Q: How does an antibody grip a patch where acidic and basic side chains crowd together, with little hydrophobic surface between them? The target is the CRISPR-associated endonuclease Cas2 2 from Thermus thermophilus.

Target: MGKRLYAVAYDIPDDTRRVKLANLLKSYGERVQLSVFECYLDERLLEDLRRRARRLLDLGQDALRIYPVAGQVEVLGVGPLPELREVQVL

Starting Fv: VH: QVQLQQSGPRLVRPSQTLSLTCAISGDSITNPNVRWSWIRQSPSRGLEWLGRTYFYRNWRNDYAVSVKSRITVNPDTSRNQFTLQLNSVTPEDTALYYCARAVILGDSPTFDYWGQGTLVTVSS VL: QSALTQPASVSGSPGQSITISCTGTSSDDIFLNIISWYQQHPDKAPKVLLYDVSKRLSGVSSRFSGSKSGNTASLTISGLQAEDQADYHCSSLADSNPRVFGGGTKLTVL

Predicted complex (target, then binder):
């Protein structure tokens, strides 16, 4: 079965859990915004991602959203890793 | 422009409580994108992170293992400031104390603004 | 003892390049990917130079660069200048503490 694009967005207050989740997501896709990754996943990879993320998250404190993307992503502004303007322009 | 202004006594007797205050201007202590920390520096241990307070949905605190039993970091939203209390001090707590803001950049916080520093001596 | 190990001192002559290392305890330590570097002149608070290993803050000279290999992060200063004489600290997270600093490195410009 083919891979499909997913947008994966998170909101994690704990610094250690956030670093660990972001590092996990780098195995599946690319960071496109501070807390958003785009991942090409088939059904097996999606279930694998769910399982590994569940072991990292504190479900009482953390949020992770996985959105299937049906069409092309429209990009306005800077490229796939937008960062804070004052600190990213080097 | 963000500025951190420290105040508090510079001499503390052994067994007493070290108390310092960090007043914030140019930002809010409830800013959810930052963390408010105390860090100290001594010749023997270098820079040592002590603890922090921050607001993210709820007030949160984290403390370094080495001082966790003696430390409290409290926000004061009405004065836009935060405090350090370190109980039962010994001469080993003599250090230059900084407050600092850490902003979330990429995956982790980065200390972008620091107070002026307060040299605290613990001595009889 | 710090979970991040730095040499106590390094030196170099003006115009040379020097490298300051920051070594973690394991080569698969994910916290090395978020190393930040701070410069501290005498009697001044530290000032951040780099975050996430290699990203420079605005206004930081391109003479400062960062890299990582295995369990070691490195700060490289090219075209060494007298005003680069300072203490340099690396920092990250550790399992037991939300924030740790390396022991610091004193850079002497000869």

A: A charge that suits one residue there may repel its neighbour. The structures and binding outcomes here are all computed, not measured. Numbering is sequential along each chain.

Q: Take heavy-chain R60W/I104V/L105F with light-chain I30S. Arg60 contacts target Pro13 and Gln61, Ile104 grazes Asp15 and Arg18, Leu105 has no steady partner, and Ile30 meets Lys20 and Asn23. What's the predicted effect?

A: Neutral, so the start remains the working design. Phe105 gains contacts around target Leu34 and Leu84, and Ser30 hydrogen-bonds to Asn23, but Trp60 lacks arginine's hydrogen bond to Gln61. Gains and losses may cancel.

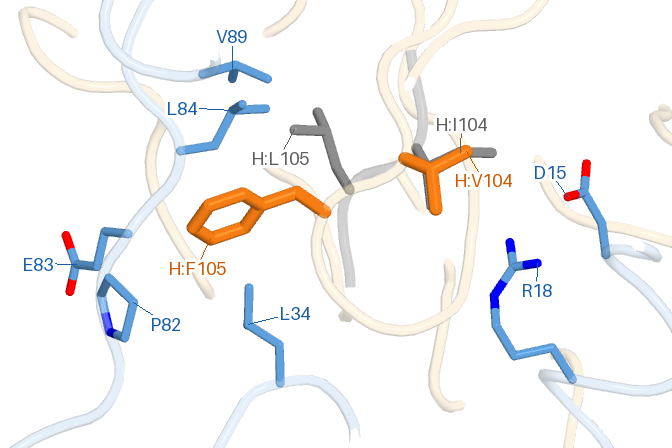
Heavy-chain L105F/I104V, old side chains gray and new orange, with target residues including Arg18, Leu34 and Leu84 in blue. The close-ups each come from a single predicted structure, whose polar contacts are dashed; a bond that most other predictions lack is treated as absent in the text.

Q: Would heavy-chain R60F with light-chain D95E be an improvement? Arg60 has those same partners, while Asp95 only brushes target Lys20.

A: Yes, a predicted improvement, and both carry forward. Phe60 rests against target Pro13 and Gln61, and Glu95 forms a salt bridge with Lys20. Glutamate's extra reach may help, though neither mutation is isolated.

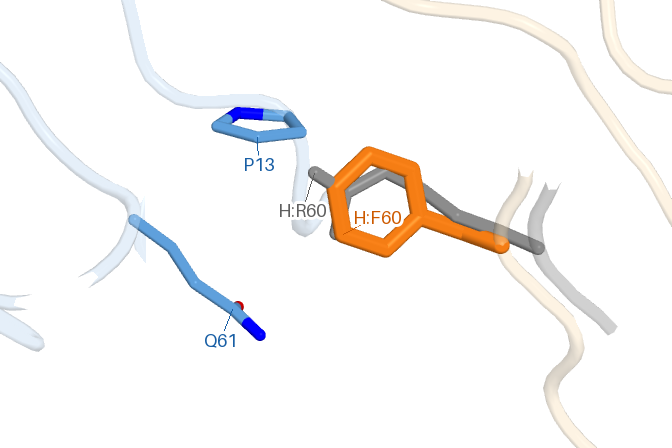
Heavy-chain R60F with target Pro13 and Gln61.

Q: Does heavy-chain F55Y with light-chain I30E/I34V/P98Q hold the target more firmly? Ile30 lies against target Lys20 and Asn23, and Ile34 against Val19; the others lack steady contacts.

A: Slightly more firmly, as modelled, making this the working design. Glu30 pairs with target Lys20 and bonds through its backbone to Asn23, while Val34 keeps Val19. Light-chain Asn33 and Ala94 gain hydrogen bonds to target Asn23 and Thr16. A better polar match to this helix may explain it.

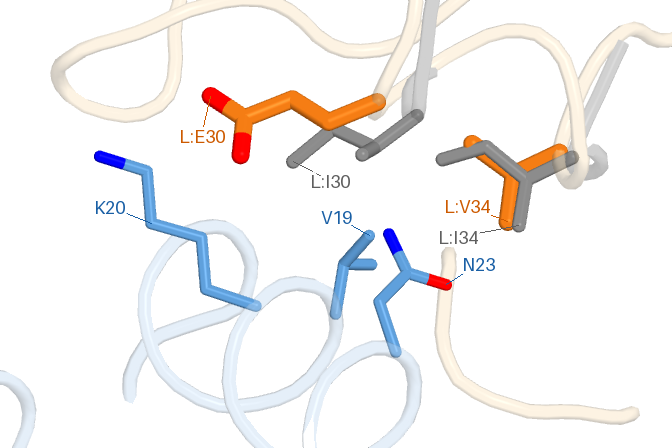
Light-chain I30E/I34V with target Val19, Lys20 and Asn23, the old binder overlaid on the new pose.

Q: Is binding better after heavy-chain Y56R/N58R/P109V with light-chain E95D? Tyr56 contacts target Asp11 and Pro13, Pro109 meets Asp15, Glu95 pairs with Lys20, and Asn58 is unengaged.

A: No, it's predicted to be slightly worse. Arg56 bridges to target Asp11 and Asp95 still reaches Lys20, but light-chain Asn33 and Asn97 lose hydrogen bonds to the helix, possibly the source of the cost.

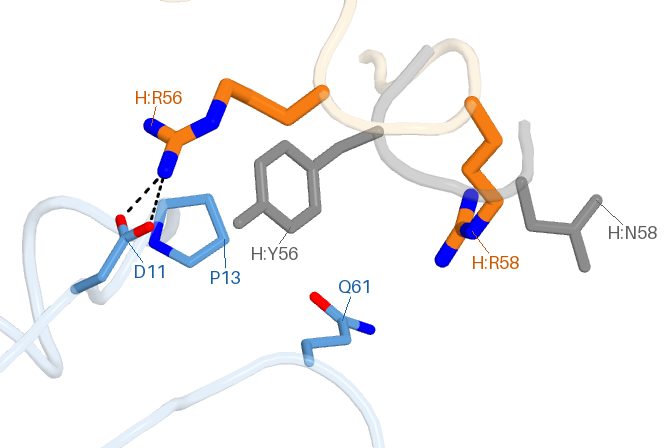
Heavy-chain Y56R/N58R with target Asp11, Pro13 and Gln61.

Q: What's the effect of the reversions heavy-chain F60R and light-chain E95D? Phe60 now just grazes target Gln61, and Glu95 pairs with Lys20.

A: Neutral in the prediction, so the working design stays. Arg60 recovers target Pro13 and Gln61, and Asp95 bridges to Lys20. In this background, the shorter acid apparently suffices.

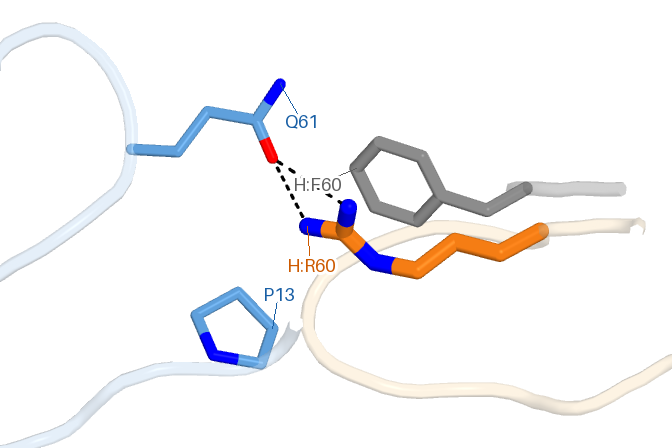
Heavy-chain F60R with target Pro13 and Gln61.

Q: Would heavy-chain R35N/R52K/L105V with light-chain F31V improve things? Both arginines pair with target Asp15, Leu105 skims Leu34, and Phe31 covers Thr16 and Val19.

A: No, a predicted setback, with a shifted pose. Lys52 keeps its salt bridge, but Asn35 offers target Asp15 only a hydrogen bond, and Val31 loses steady contact. Lost charge and lost aromatic bulk are both plausible causes.

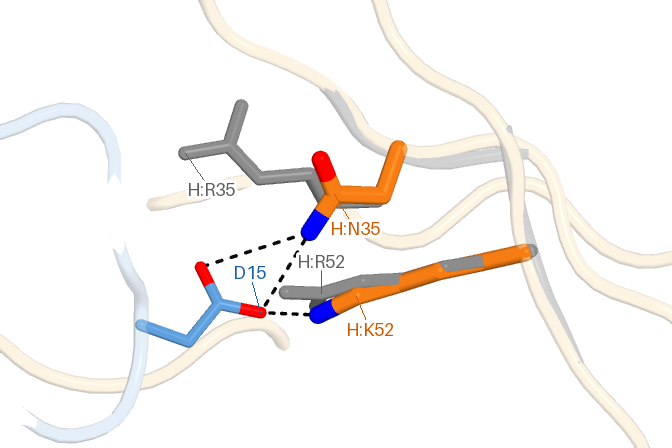
Heavy-chain R35N/R52K with target Asp15, the old binder overlaid on the new pose.

Q: Does heavy-chain N58R/T110V, at positions without steady contacts, give a firmer hold?

A: No, the modelled hold is about as firm, and neither is kept. Arg58 scarcely reaches target Gln61 and Val110 stays unengaged, so both seem peripheral.

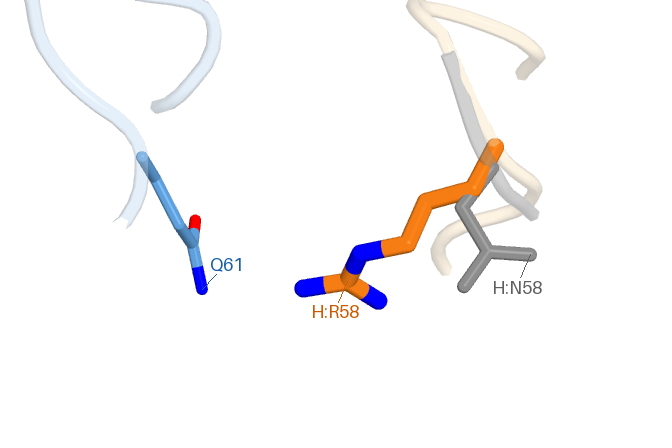
Heavy-chain N58R with target Gln61.

Q: Is binding better after heavy-chain Y54I with light-chain E95Y? Tyr54 brushes target Pro13 and Asp14, and Glu95 pairs with Lys20.

A: No, it's predicted to be worse. Tyr95 merely skims target Thr16 and Lys20, Ile54 grazes Pro13, and heavy-chain Arg57 loses its bonds. Removing an acid beside the lysine probably contributes.

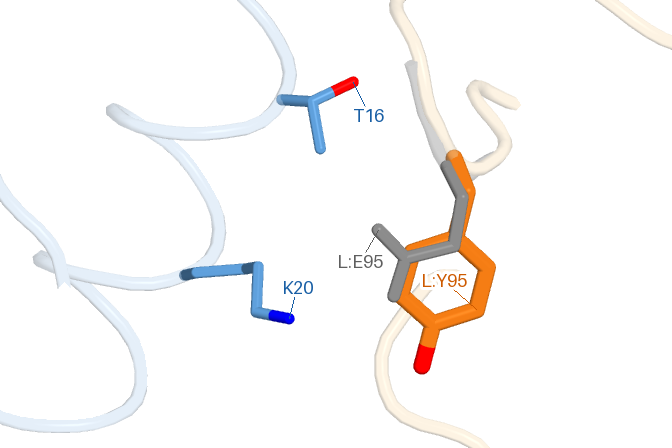
Light-chain E95Y with target Thr16 and Lys20.

Q: What's the effect of heavy-chain P109H with light-chain F31Y/K55H/S96L? Pro109 meets target Asp15, Phe31 covers Thr16 and Val19, Ser96 brushes Thr16, and Lys55 is unengaged.

A: Strongly negative, as computed. His109 hydrogen-bonds to target Asp15 and Arg18, and Tyr31 keeps the ring's contacts, but heavy-chain Arg35 loses its salt bridge to Asp15. Histidine may disrupt a better interaction than it supplies.

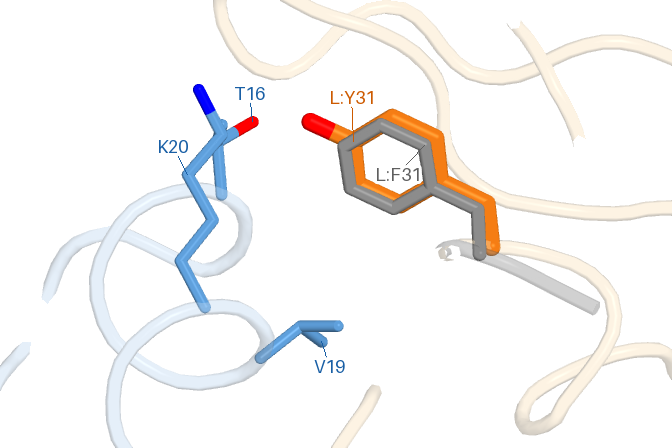
Light-chain F31Y with target Thr16, Val19 and Lys20.

Q: Would heavy-chain D107Q with light-chain L93W be an improvement? Asp107 pairs with target Arg31, and Leu93 nestles against Asp15, Thr16 and Val19.

A: No, a large predicted setback. Gln107 replaces the salt bridge with a hydrogen bond, while Trp93 bonds to target Thr16 but leaves Val19. Either the missing charge or the bulky ring could be responsible.

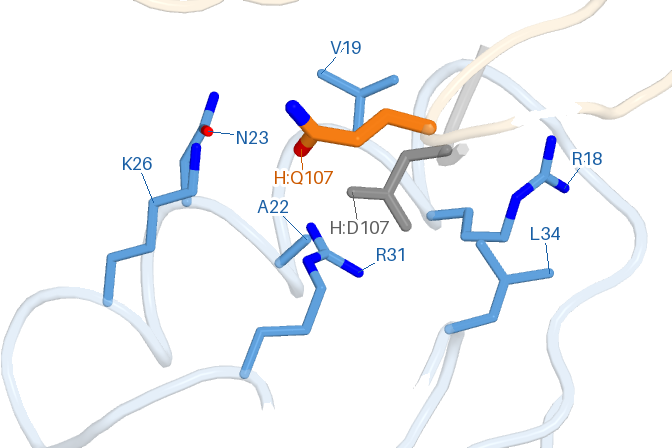
Heavy-chain D107Q with target Arg18, Lys26 and Arg31.

Q: Does heavy-chain Y56I/I104E/D107Q with light-chain N33Y bind more firmly? Tyr56 contacts target Asp11 and Pro13, Ile104 meets Arg18, Asp107 pairs with Arg31, and Asn33 bonds to Asn23.

A: No, less firmly in the model. Glu104 gains a salt bridge to target Arg18, but the Arg31 bridge and the hydrogen bonds to Asp11 and Asn23 go. The new pairing apparently cannot compensate.

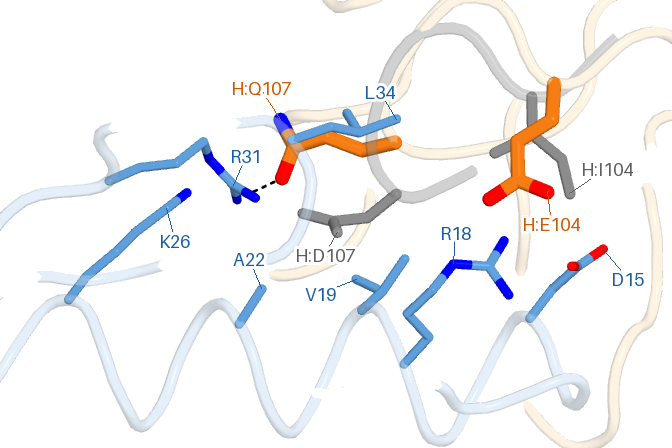
Heavy-chain D107Q/I104E with target Asp15, Arg18 and Arg31.

Q: Is binding better after heavy-chain R35Y/Y56H/D107L with light-chain N97R? Arg35 pairs with target Asp15 and Asp107 with Arg31; Tyr56 hydrogen-bonds to Asp11, and Asn97 to Asp14, Asp15 and Thr16.

A: No, it's predicted to be far worse. His56 preserves tyrosine's contacts, but Tyr35 and Leu107 cannot form salt bridges. Arg97 pairs with target Asp14, yet sacrifices most of asparagine's network and approaches the similarly charged Arg17. These losses probably add up.

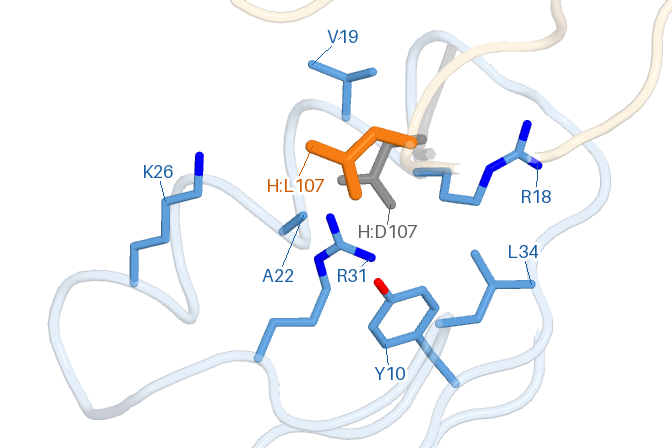
Heavy-chain D107L with target Arg18, Ala22 and Arg31.

Q: What's the effect of heavy-chain R35L/D107W with light-chain S54Y/E95L? Ser54 is unengaged; the others pair with target Asp15, Arg31 and Lys20, respectively.

A: Strongly negative, as predicted. The pose is too uncertain to read contacts from, though replacing matched charges with hydrophobic groups is a likely cause.

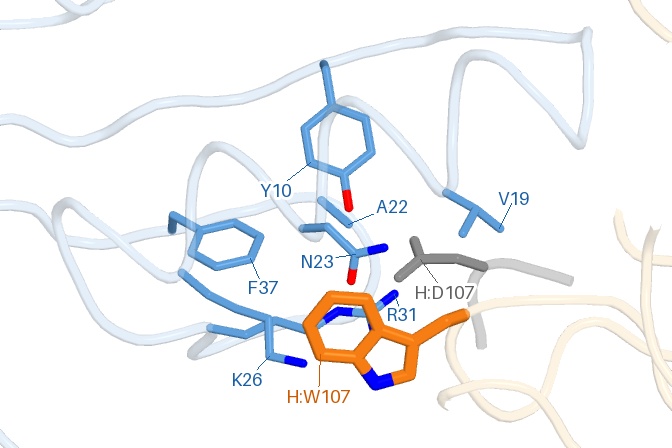
Heavy-chain D107W with target Ala22, Lys26 and Arg31.

Q: Would heavy-chain Y56S/R57G improve the working design? Tyr56 contacts target Asp11 and Pro13, while Arg57 bonds to Asp11 and the Gln61 backbone.

A: No, it's a lateral change in the prediction, and isn't kept. Ser56 only grazes target Pro13, and Gly57 has no steady partner. The contacts don't explain this tolerance; that edge may contribute little.

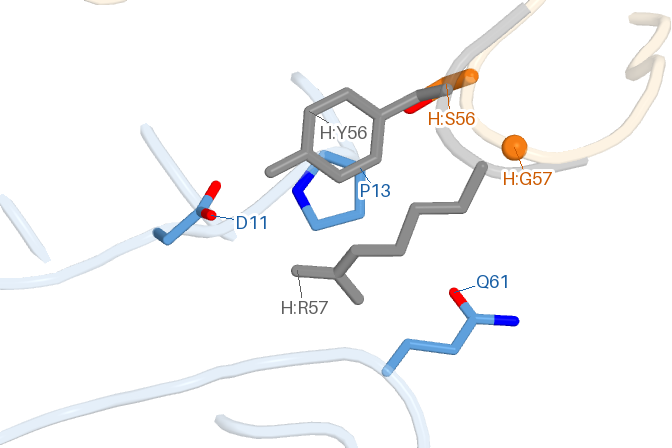
Heavy-chain Y56S/R57G with target Asp11, Pro13 and Gln61.

Q: Does heavy-chain P109V with light-chain R99M leave the target more firmly bound? Pro109 meets target Asp15, and Arg99 has no steady contact.

A: Yes, more firmly in the model, and both carry forward. Val109 still meets target Asp15 and Met99 stays unengaged, so the contacts offer no explanation. Loop shape or reduced positive charge might matter. Valine also appears in an earlier, slightly worse variant, so it cannot simply take the credit.

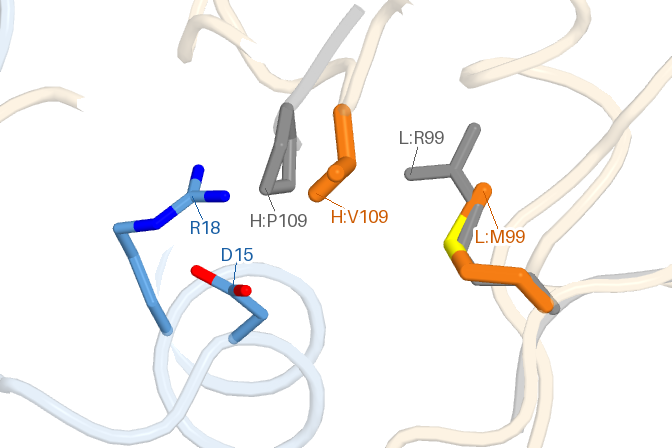
Heavy-chain P109V and light-chain R99M with target Asp15 and Arg18.

Q: Is binding better after heavy-chain Y54M/V109R? Tyr54 now hydrogen-bonds to the target's Pro13 backbone, and Val109 rests against Asp15.

A: No, it's predicted to be worse. Met54 loses that bond. Arg109 pairs with target Asp15 but sits near Arg18, which loses its hydrogen bond to the heavy-chain Asp107 backbone. Repulsion and lost bonds may outweigh the new pairing.

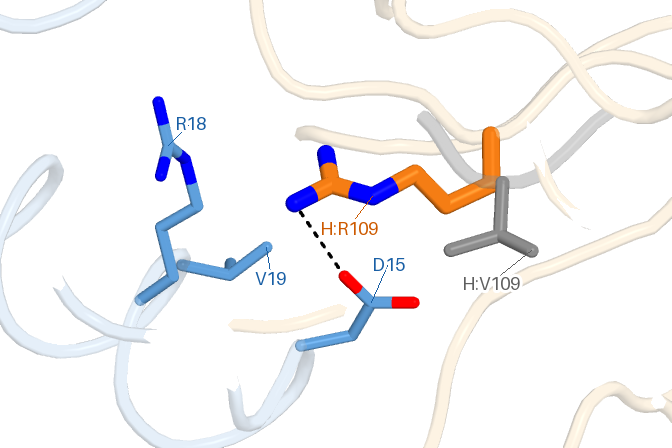
Heavy-chain V109R with target Asp15, Arg18 and Val19.

Q: Which design comes out best?

A: The one carrying heavy-chain F55Y/R60F/P109V and light-chain I30E/I34V/D95E/P98Q/R99M. Its predicted binding is far better than the start's, with moderate confidence in the interface.

Final Fv: VH: QVQLQQSGPRLVRPSQTLSLTCAISGDSITNPNVRWSWIRQSPSRGLEWLGRTYYYRNWFNDYAVSVKSRITVNPDTSRNQFTLQLNSVTPEDTALYYCARAVILGDSVTFDYWGQGTLVTVSS VL: QSALTQPASVSGSPGQSITISCTGTSSDDEFLNVISWYQQHPDKAPKVLLYDVSKRLSGVSSRFSGSKSGNTASLTISGLQAEDQADYHCSSLAESNQMVFGGGTKLTVL

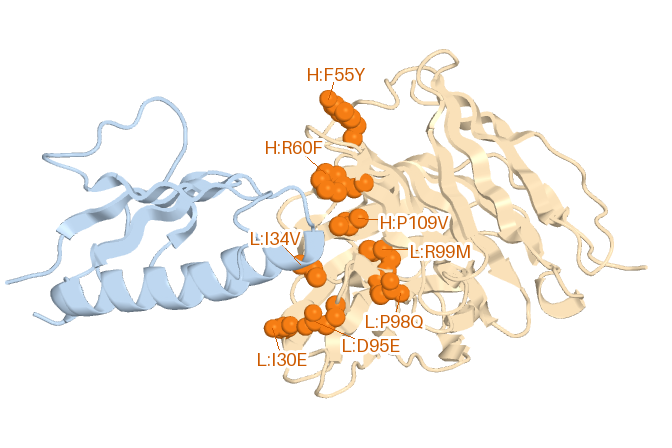
The whole final complex, target pale blue and binder pale orange, with side chains that differ from the start as orange spheres.

Q: What does this target want from a binder?

A: The predictions favor precisely placed opposite charges: heavy-chain Arg35 and Arg52 at target Asp15, heavy-chain Asp107 among target Arg18, Lys26 and Arg31, and acids at light-chain positions 30 and 95 beside target Lys20. They also favor hydrophobic light-chain Phe31, Val34 and Leu93 around target Val19, with light-chain Asn33 and Asn97 supplying hydrogen bonds. Heavy-chain position 109 seems to prefer something compact and nonpolar, whereas 56 and 57 tolerate trimming.

Because the mutations come in groups, individual roles remain inferences. Still, every variant that replaces heavy-chain Arg35, Tyr54 or Asp107, removes the acid at light-chain 95, or puts histidine or arginine at heavy-chain 109 is predicted to bind worse, so those are the changes to avoid.